# Designing a nanobody against a DUF4913 protein

The target is a DUF4913 domain-containing protein from Actinomycetes.

Target sequence: MTGTEPTDEEPEFFFADVFVFVSDYLAQMIRRRVNGASATWCPQWWEHPEAGARLSALWLAWEHLRKDPALGMSTWWLHHADPHLRVLMDADSGPFAACSPKDGHTAYPFDPLPVAPRPS

Starting nanobody, numbered sequentially rather than by an antibody scheme: QVQLVESGGGLVQAGGSLRLSCAASGSISSIGAMGWYRQAPGKQRELVATILSSGSIIYADSVKGRFTISRDNAKNTVYLQMNSLKPEDTAVYYCRHIQSRLFFRYDYWGQGTQVTVSS

Computed backbone of the complex, before any changes:
């Protein structure tokens, strides 16, 4: 047949995309009070563009840092996960502030940031 | 970039059925979610159904049991089978594509297709 065996290369990513990363890893790892005064979460997080962007960045950082068995995950939690989750889950000022795990997603809860019109 | 083309809308009697199709074309290598939203006159756009890249499916409560979302990955097409239609389902239905990675644009929207359910 061929003079060489086909090489099976592992996929570049462990999780296929950010949606799988959140559902199969992040959401399974995070077990905290989220219906309290200081923290909340939205089960339809992708409806919030900032959350989508932050979680995508968090997933890609995870894919990179998992390759360092000594410091990778410690670095990921302390430098990437904690800062993003603090912003996302802030019940007062975060993008999920109008949502909760129990009541779900509130559509269009906040306006975009205002921007001055460009001069003509 | 990505173009979304909806089809299958129209006028139907209450209790009838329609099937919407949304074909994605262009640079579509990073599909994270595809779904359907609708907007009735004087109302805000609302989620109808979404299918995630993982295969997970989310329906609005108002359509559960009546509507079914499905996907043909080979054709990059998402479908919405709408059964037992009610006048309250009358709206413009929009297809949405959310990218699996943030590059240039977070999401894309179709132009919309009108669904009208007469009593």
């Amino acid at each position: 047949m061929t003079g060489t065996e086909p090489t099976d290369e592992e996929p570049e990513f462990f999780f296929a995309d950010v949606f799988v990363f959140v559902s199969d890893y992040l959401a399974q790892m995070i077990r905290r009070r989220v219906n309290g005064a200081s923290a909340t979460w939205c089960p339809q997080w992708w409806e919030h563009p900032e959350a989508g962007a932050r979680l995508s960045a968090l997933w890609l950082a995870w894919e990179h840092l998992r390759k360092d068995p000594a410091l990778g995950m410690s670095t990921w939690w302390l430098h990437h996960a904690d800062p993003h989750l603090r912003v996302l889950m802030d019940a007062d000022s975060g993008p999920f502030a109008a949502c909760s795990p129990k009541d779900g997603h509130t559509a269009y809860p906040f306006d975009p940031l205002p921007v001055a019109p460009r001069p003509s | 970039q990505v173009q979304l083309v909806e089809s299958g809308g129209g006028l139907v009697q209450a209790g009838g059925s329609l099937r919407l199709s949304c074909a994605a074309s262009g640079s579509i290598s990073s599909i994270g979610a595809m779904g359907w939203y609708r907007q009735a006159p004087g109302k805000q756009r609302e989620l109808v159904a979404t299918i995630l890249s993982s295969g997970s499916i989310i329906y609005a409560d108002s359509v559960k049991g009546r509507f079914t979302i499905s996907r043909d990955n080979a054709k990059n097409t998402v479908y919405l089978q709408m059964n037992s239609l009610k006048p309250e389902d009358t709206a413009v239905y929009y297809c949405r594509h959310i990218q699996s990675r943030l590059f240039f644009r977070y999401d894309y929207w179709g132009q919309g297709t009108q669904v009208t359910v007469s009593s």

Every structure here comes from a model, and every effect on binding is predicted from those structures, not measured.

## CDR3 and CDR2

What does phenylalanine in place of Ile98, in the nanobody's CDR3, do to binding?

Prediction: Binding is weaker, and the starting design stays. Ile98 rests against the target's Phe19 and Trp46, whereas the variant cannot be placed reliably on the target. A rigid ring may be hard to accommodate with the surrounding loop as it stands.

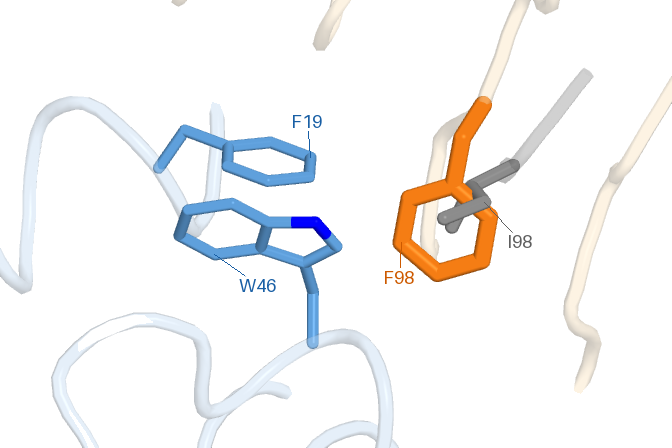
Phenylalanine in place of Ile98 near the target's Phe19 and Trp46, with the old side chain gray, the new one orange and target residues blue. Here and below, any dashes link polar atoms that lie close in one sampled model; only those that persist from model to model count as bonds in the text.

How does asparagine in place of Arg101, further along CDR3, compare?

Prediction: It ranks worse. The long arginine lies against the target's Trp59 and Leu60, and the short, polar asparagine finds no lasting partner, probably for lack of reach. The nanobody shifts: its Arg105 gains a hydrogen bond to the backbone of target Trp46, but its Tyr106 loses one there and leaves target Pro49, while its Leu102 leaves target Ala53.

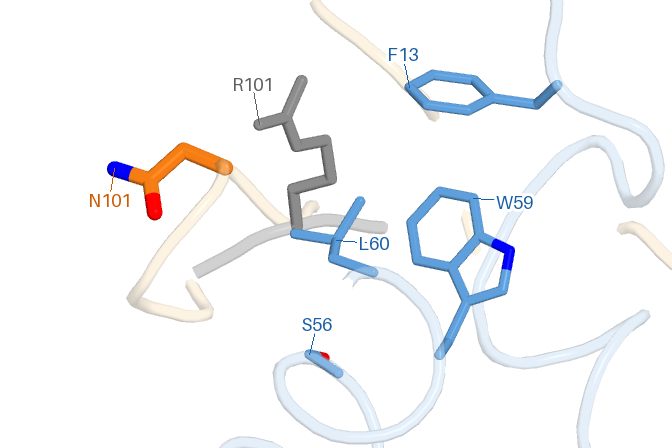
Asparagine in place of Arg101, with the target's Ser56, Trp59 and Leu60.

What happens with isoleucine in place of Ser56 and phenylalanine in place of Ile58 in the nanobody's CDR2, plus glycine in place of Phe103 in CDR3?

Prediction: The variant is less likely to bind, by the model. Phe58 keeps the contact with target Trp46 and adds target Gln44, while Ile56 and Gly103, at previously unengaged positions, only brush the target. The nanobody moves and gains contacts with target Val20 and the Trp46 backbone, but CDR3 gives up others with target Asp17, Ala53 and Trp59. The losses may outweigh the gains, though no single replacement can be blamed.

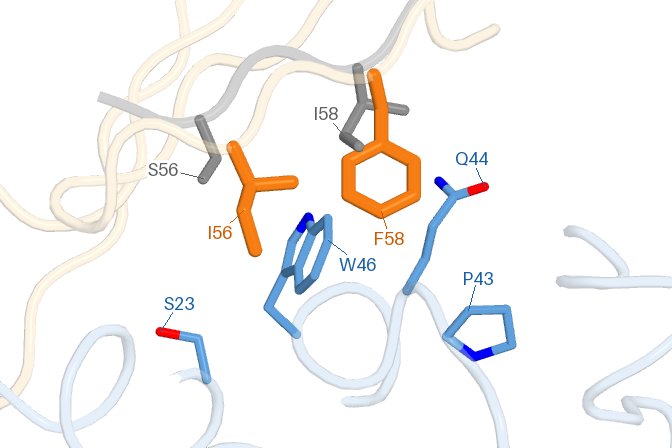
Phenylalanine in place of Ile58 and isoleucine in place of Ser56, with the target's Ser23, Gln44 and Trp46.

Within CDR3, what comes of leucine in place of Arg96, tyrosine in place of Arg101 and histidine in place of Leu102?

Prediction: Binding is much weaker. Arg96 forms a salt bridge with the target's Glu47, which uncharged leucine cannot do, and the other two original residues contact the target's Ala53, Trp59 and Leu60. The variant has no dependable binding position. The missing charge pair is a plausible cause, but this trial does not isolate it.

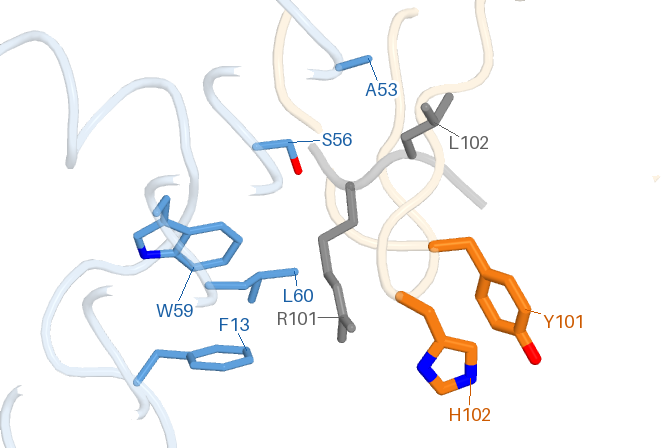
Tyrosine in place of Arg101 and histidine in place of Leu102, laid onto the earlier design's pose near the target's Ala53, Trp59 and Leu60.

## CDR2 and CDR1

The target is rich in acidic residues, so how does arginine in place of the nanobody's Ser53, in CDR2, fare?

Prediction: It ranks far worse. Ser53 hydrogen-bonds to the target's Asp17. Arginine could in principle pair with that aspartate, yet the model finds no convincing arrangement. The site probably suits a short hydrogen-bond donor better than a long, charged one.

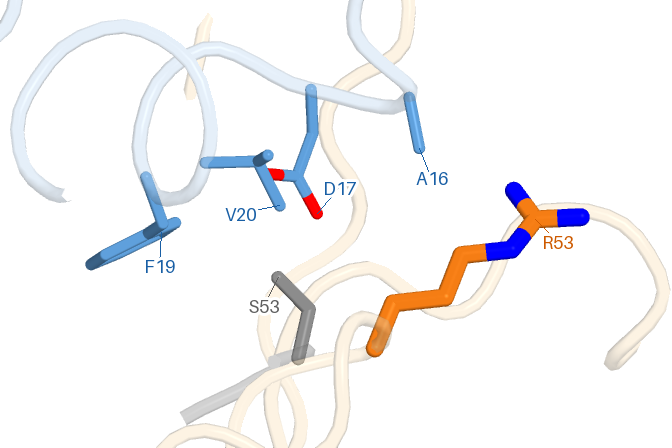
Arginine in place of Ser53, with the target's Asp17, Phe19 and Val20.

And next door, with arginine in place of Leu52?

Prediction: The nanobody is far less likely to bind, by the model. Leu52 nestles against the target's Phe19 and Trp46, and with arginine the docking becomes uncertain. Burying a charge between those rings would cost it its surrounding water, a likely reason to prefer leucine.

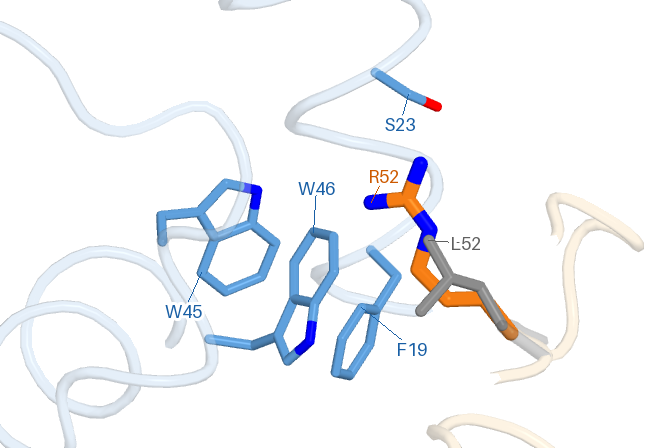
Arginine in place of Leu52, laid onto the earlier design's pose beside the target's Phe19 and Trp46.

How much difference does one methyl group make, with alanine in place of Gly32 in CDR1?

Prediction: Binding is much weaker. Gly32 only grazes the target's Asp17 and Phe19, yet the alanine variant has no reliable placement. Glycine may allow a close approach, or a backbone shape that other residues adopt less easily.

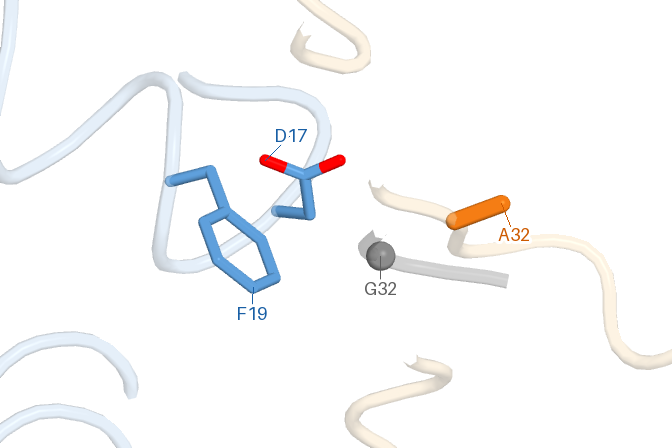
Alanine in place of Gly32, with the target's Asp17 and Phe19.

## Tyr106 and the surrounding loops

What follows from histidine in place of Ser54 in CDR2, with isoleucine in place of Arg101 and glycine in place of Tyr106 in CDR3?

Prediction: The combination ranks worse. Ser54 has no regular partner, but Tyr106 lies over the target's Pro49 and Gly52 and hydrogen-bonds to the backbone of target Trp46. Glycine removes that side chain, and the arginine that reaches target Trp59 and Leu60 goes too. Either loss could contribute, but the modelled complex is too uncertain to say.

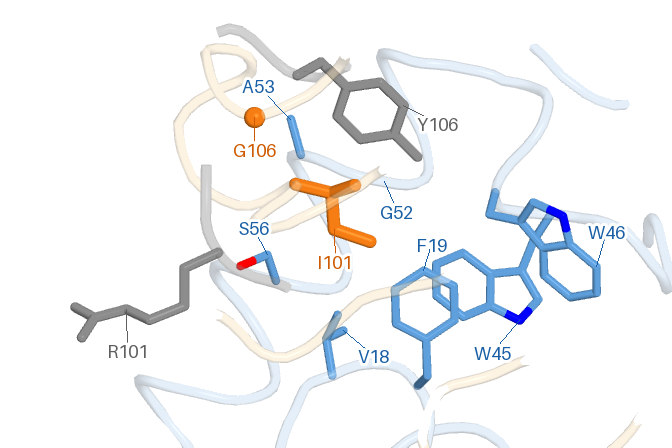
Isoleucine in place of Arg101 and glycine in place of Tyr106, laid onto the earlier design's pose near the target's Trp46, Gly52 and Ser56.

How does the nanobody do with lysine in place of Ser53, methionine in place of Ser100 and glutamine in place of Tyr106?

Prediction: Binding is weaker. Both serines contact the target's Asp17 and both give way to longer side chains, while position 106 loses its ring. No trustworthy complex emerges. The result agrees with the arginine trial at position 53, although the three effects cannot be separated.

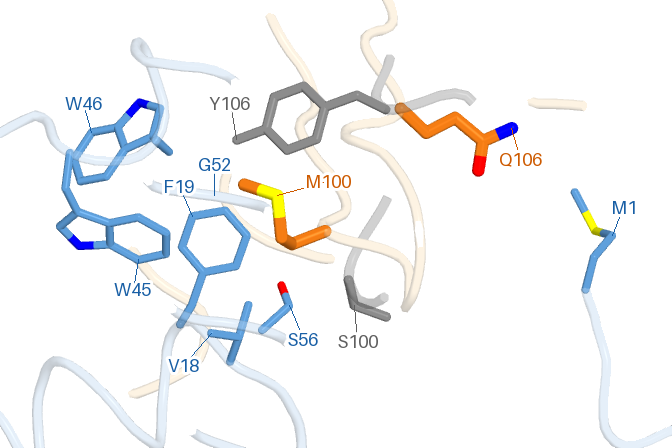
Methionine in place of Ser100 and glutamine in place of Tyr106, with the target's Val18, Phe19, Trp46 and Gly52.

What about a larger ring, tryptophan in place of Tyr106?

Prediction: It is less likely to bind, by the model. Tryptophan keeps the hydrogen bond to the target's Trp46 backbone and the contacts with Pro49 and Gly52, and it spreads onto the target's Val18, Phe19, Trp45 and Trp46. These contacts do not explain the outcome: touching more of the target is no guarantee of a better design.

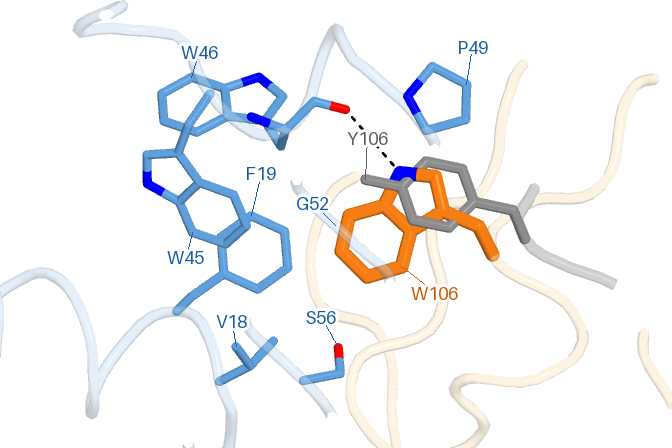
Tryptophan in place of Tyr106, with the target's Phe19, Trp45, Trp46, Pro49 and Gly52.

## Gly32 and its neighbours

Back in CDR1, what is the effect of aspartate in place of Gly32?

Prediction: It ranks far worse. Where glycine sits lightly against the target's Asp17 and Phe19, aspartate adds bulk and a negative charge, and the model cannot settle on a complex. Repulsion from Asp17 may contribute, but neutral alanine also does badly, so charge is unlikely to be the whole reason.

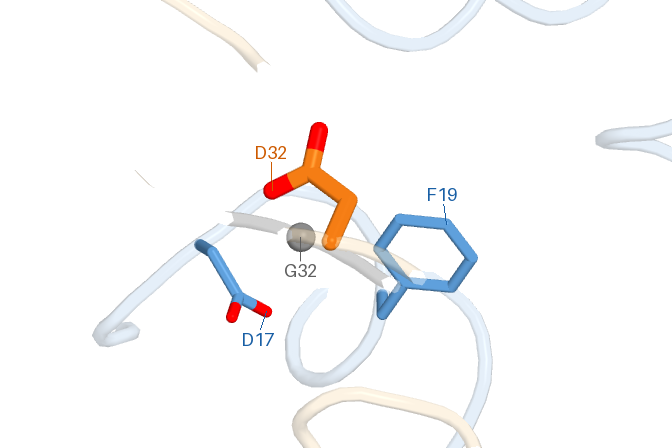
Aspartate in place of Gly32, with the target's Asp17 and Phe19.

Where do lysine in place of Gly32, proline in place of Ser53 and arginine in place of Ile58 leave the nanobody?

Prediction: Binding is much weaker. The glycine near target Phe19 is gone, proline cannot donate a hydrogen bond to target Asp17, and a charged side chain replaces the isoleucine against target Trp46. Any of these could help account for the lack of a credible docking position.

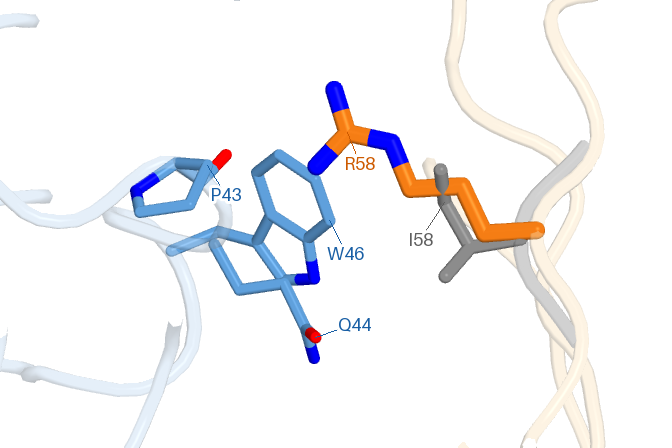
Arginine in place of Ile58, laid onto the earlier design's pose near the target's Gln44 and Trp46.

What if alanine in place of Gly32 comes with phenylalanine in place of Leu52 and threonine in place of Leu102?

Prediction: The variant is far less likely to bind, by the model. Originally Leu52 meets the target's Phe19 and Trp46, and Leu102 its Ala53; the variant cannot be positioned with any certainty. Since Ala32 alone brings a large drop, this says little about the other replacements. The starting nanobody remains the best design so far.

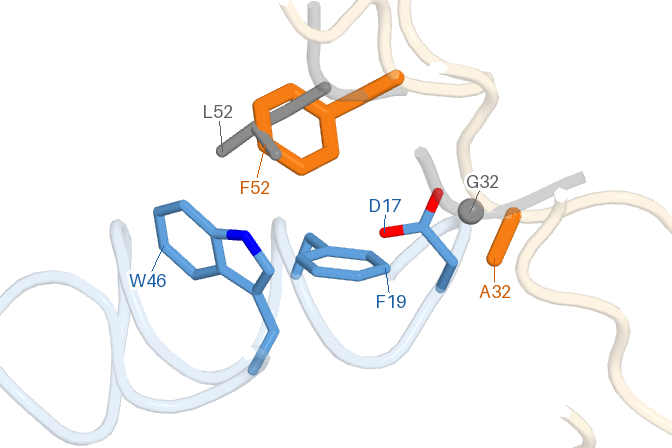
Phenylalanine in place of Leu52 and alanine in place of Gly32, with the target's Asp17, Phe19 and Trp46.

## The middle of CDR3

What happens to CDR3 with glycine in place of Phe103, leucine in place of Phe104 and tryptophan in place of Arg105?

Prediction: Binding is stronger, and all three replacements carry forward into the best design so far. None of the old side chains holds a consistent contact. Now Trp105 lies against the target's Phe19, Trp45, Trp46, Gly52 and Ala53, while Gly103 skims target Leu60 and Leu104 stays unengaged.

The nanobody shifts, and its Ser100 leaves target Asp17 to touch Val18 and hydrogen-bond to the target's Ser56. Its Arg101 and Leu102 let go of target Trp59 and Ala53, respectively. A broad ring on this largely nonpolar patch is an attractive explanation, but the gain belongs to the three replacements together.

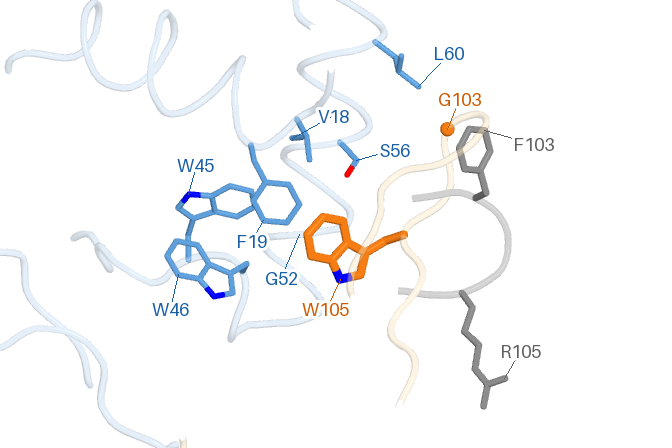
Tryptophan in place of Arg105 and glycine in place of Phe103, with the earlier binder laid onto the variant's pose near the target's Phe19, Trp45, Trp46 and Leu60.

On this design, what is the result of alanine in place of Gly32, leucine in place of Ser100 and phenylalanine in place of Trp105?

Prediction: It ranks far worse. Leucine cannot make the hydrogen bond to target Ser56, and phenylalanine offers a smaller ring to the patch around target Trp45 and Trp46. The model yields no reliable complex. Because Ala32 is present too, the trial cannot show how much Ser100 or Trp105 matters.

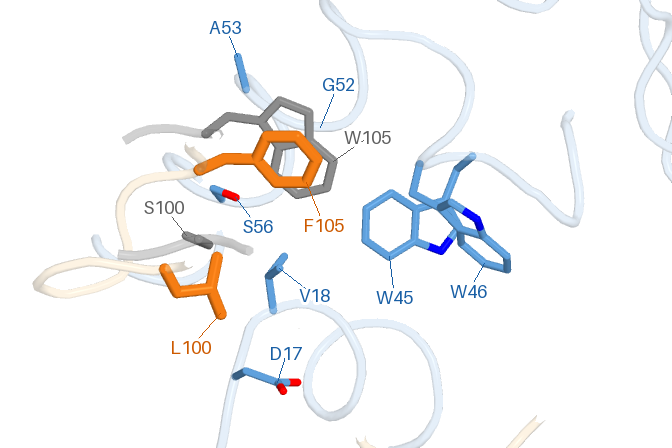
Phenylalanine in place of Trp105 and leucine in place of Ser100, with the target's Val18, Trp45, Trp46 and Ser56.

How does phenylalanine in place of Ile98 fare in the altered CDR3?

Prediction: The nanobody is more likely to bind, by the model, and Phe98 joins the best design so far. Here Ile98 touches the target's Phe19, whereas the new ring lies against its Trp46 and Glu47. The nanobody's Ile58 also picks up target Gln44. The same replacement ranks worse in the starting design, so the changes at positions 103 to 105 probably create a setting that suits the ring.

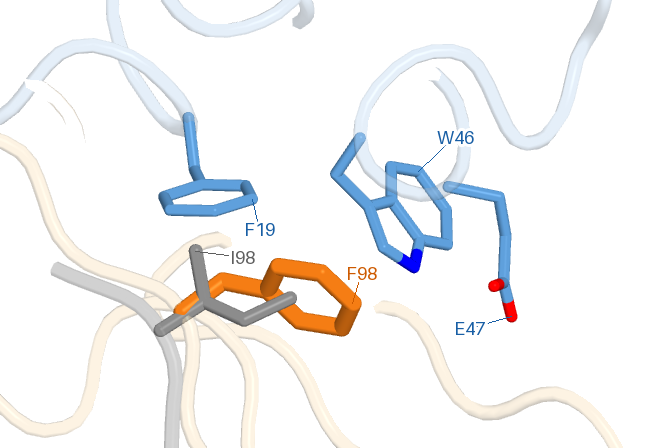
Phenylalanine in place of Ile98, with the target's Phe19, Trp46 and Glu47.

## The rim of the interface

Across the three loops, what comes of methionine in place of Gly32, proline in place of Ser53 and histidine in place of Gln99?

Prediction: Binding is weaker. Met32 has no stable contact, Pro53 trades the hydrogen bond to target Asp17 for contact with Phe19, and His99 hydrogen-bonds to target Glu5, where Gln99 only grazed Phe19. As the nanobody moves, its Phe98 swaps target Glu47 for Phe19 and its Arg96 gains a hydrogen bond to the target's Trp46 backbone. Its framework residues Gln44 and Arg45 lose hold of target Tyr108. The new contacts apparently do not make up for the old ones.

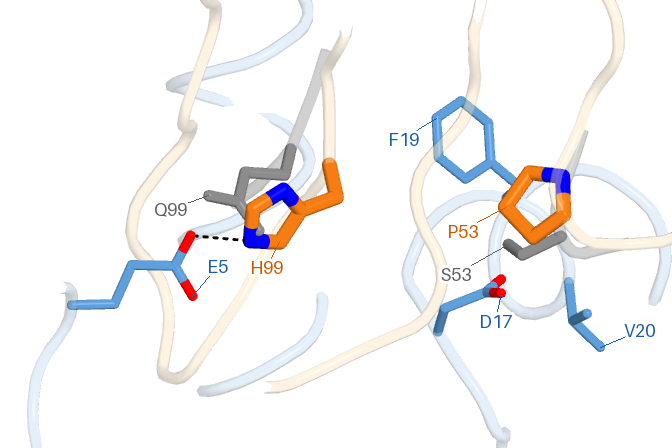
Proline in place of Ser53 and histidine in place of Gln99, with the target's Glu5, Asp17 and Phe19.

What does glycine in place of Ser53 do on its own?

Prediction: It ranks worse. The hydrogen bond to the target's Asp17 disappears, and glycine offers nothing in return. With both a larger and a smaller residue faring worse alone, the position seems to favor serine's combination of a hydroxyl group and a short reach.

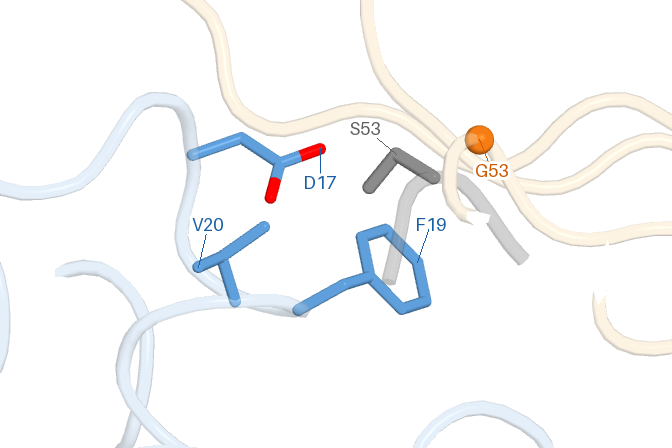
Glycine in place of Ser53, with the target's Asp17, Phe19 and Val20.

And glutamine in place of Leu102, in CDR3?

Prediction: Binding is essentially unchanged, and the leucine stays. In this design Leu102 has no lasting contact, and glutamine only brushes the target's Leu60, while the nanobody's Trp105 adds target Pro49. The position is probably exposed enough to accept either side chain.

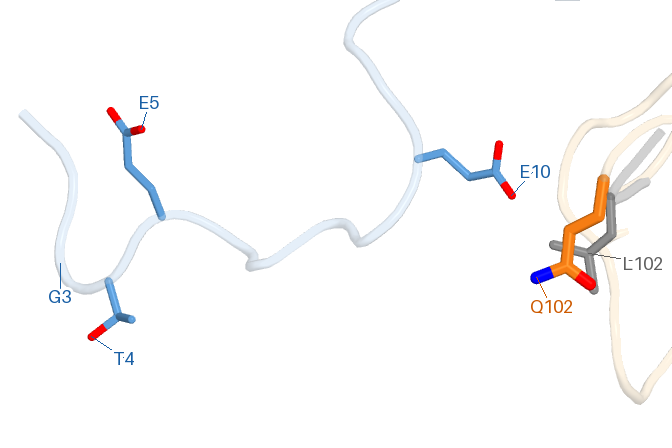
Glutamine in place of Leu102, with the target's Gly3, Thr4, Glu5 and Glu10.

## What the target wants from a binder

The best design overall carries Phe98, Gly103, Leu104 and Trp105. It ranks far better than the start, and the model is confident of its interface.

Final nanobody: QVQLVESGGGLVQAGGSLRLSCAASGSISSIGAMGWYRQAPGKQRELVATILSSGSIIYADSVKGRFTISRDNAKNTVYLQMNSLKPEDTAVYYCRHFQSRLGLWYDYWGQGTQVTVSS

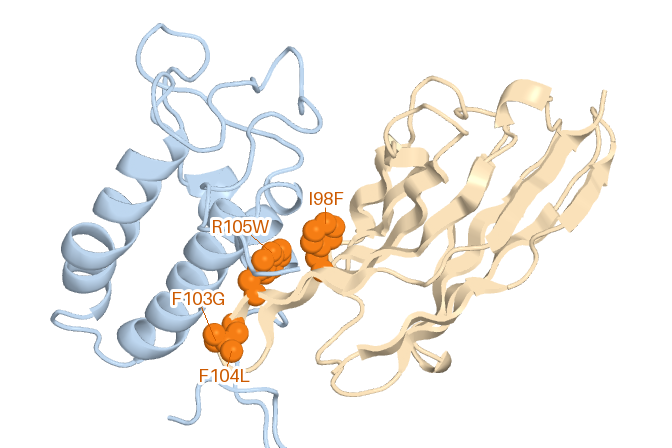
The final complex, with the target pale blue, the nanobody pale orange and the side chains that differ from the start as orange spheres.

The predictions favor nonpolar cover for the target's Phe19 and Trp46. The nanobody's Ala33, Leu52 and Trp105 meet both, and its Ile58 and Phe98 add to the cover on Trp46. Trp105 also extends over target Trp45, Gly52 and Ala53. Phenylalanine at 98 is favored only alongside the changes at 103 to 105.

Around that core, the predicted interface uses well-matched polar partners. The nanobody's Ser30 and Ser53 hydrogen-bond to target Asp17, and its Ser100 to target Ser56. Target Glu47 takes a salt bridge from Arg96 and a hydrogen bond from framework Tyr37, while framework Gln44 and Arg45 hold target Tyr108. Of these polar positions, only Ser53 is tested alone.

The predictions favor keeping glycine at nanobody position 32 and serine at 53, and they disfavor arginine at 52 and, in the starting loop, tryptophan at 106. Position 102 in the final loop takes leucine or glutamine about equally well. Extra contacts alone are a poor guide, and a replacement is best judged in the loop that will carry it.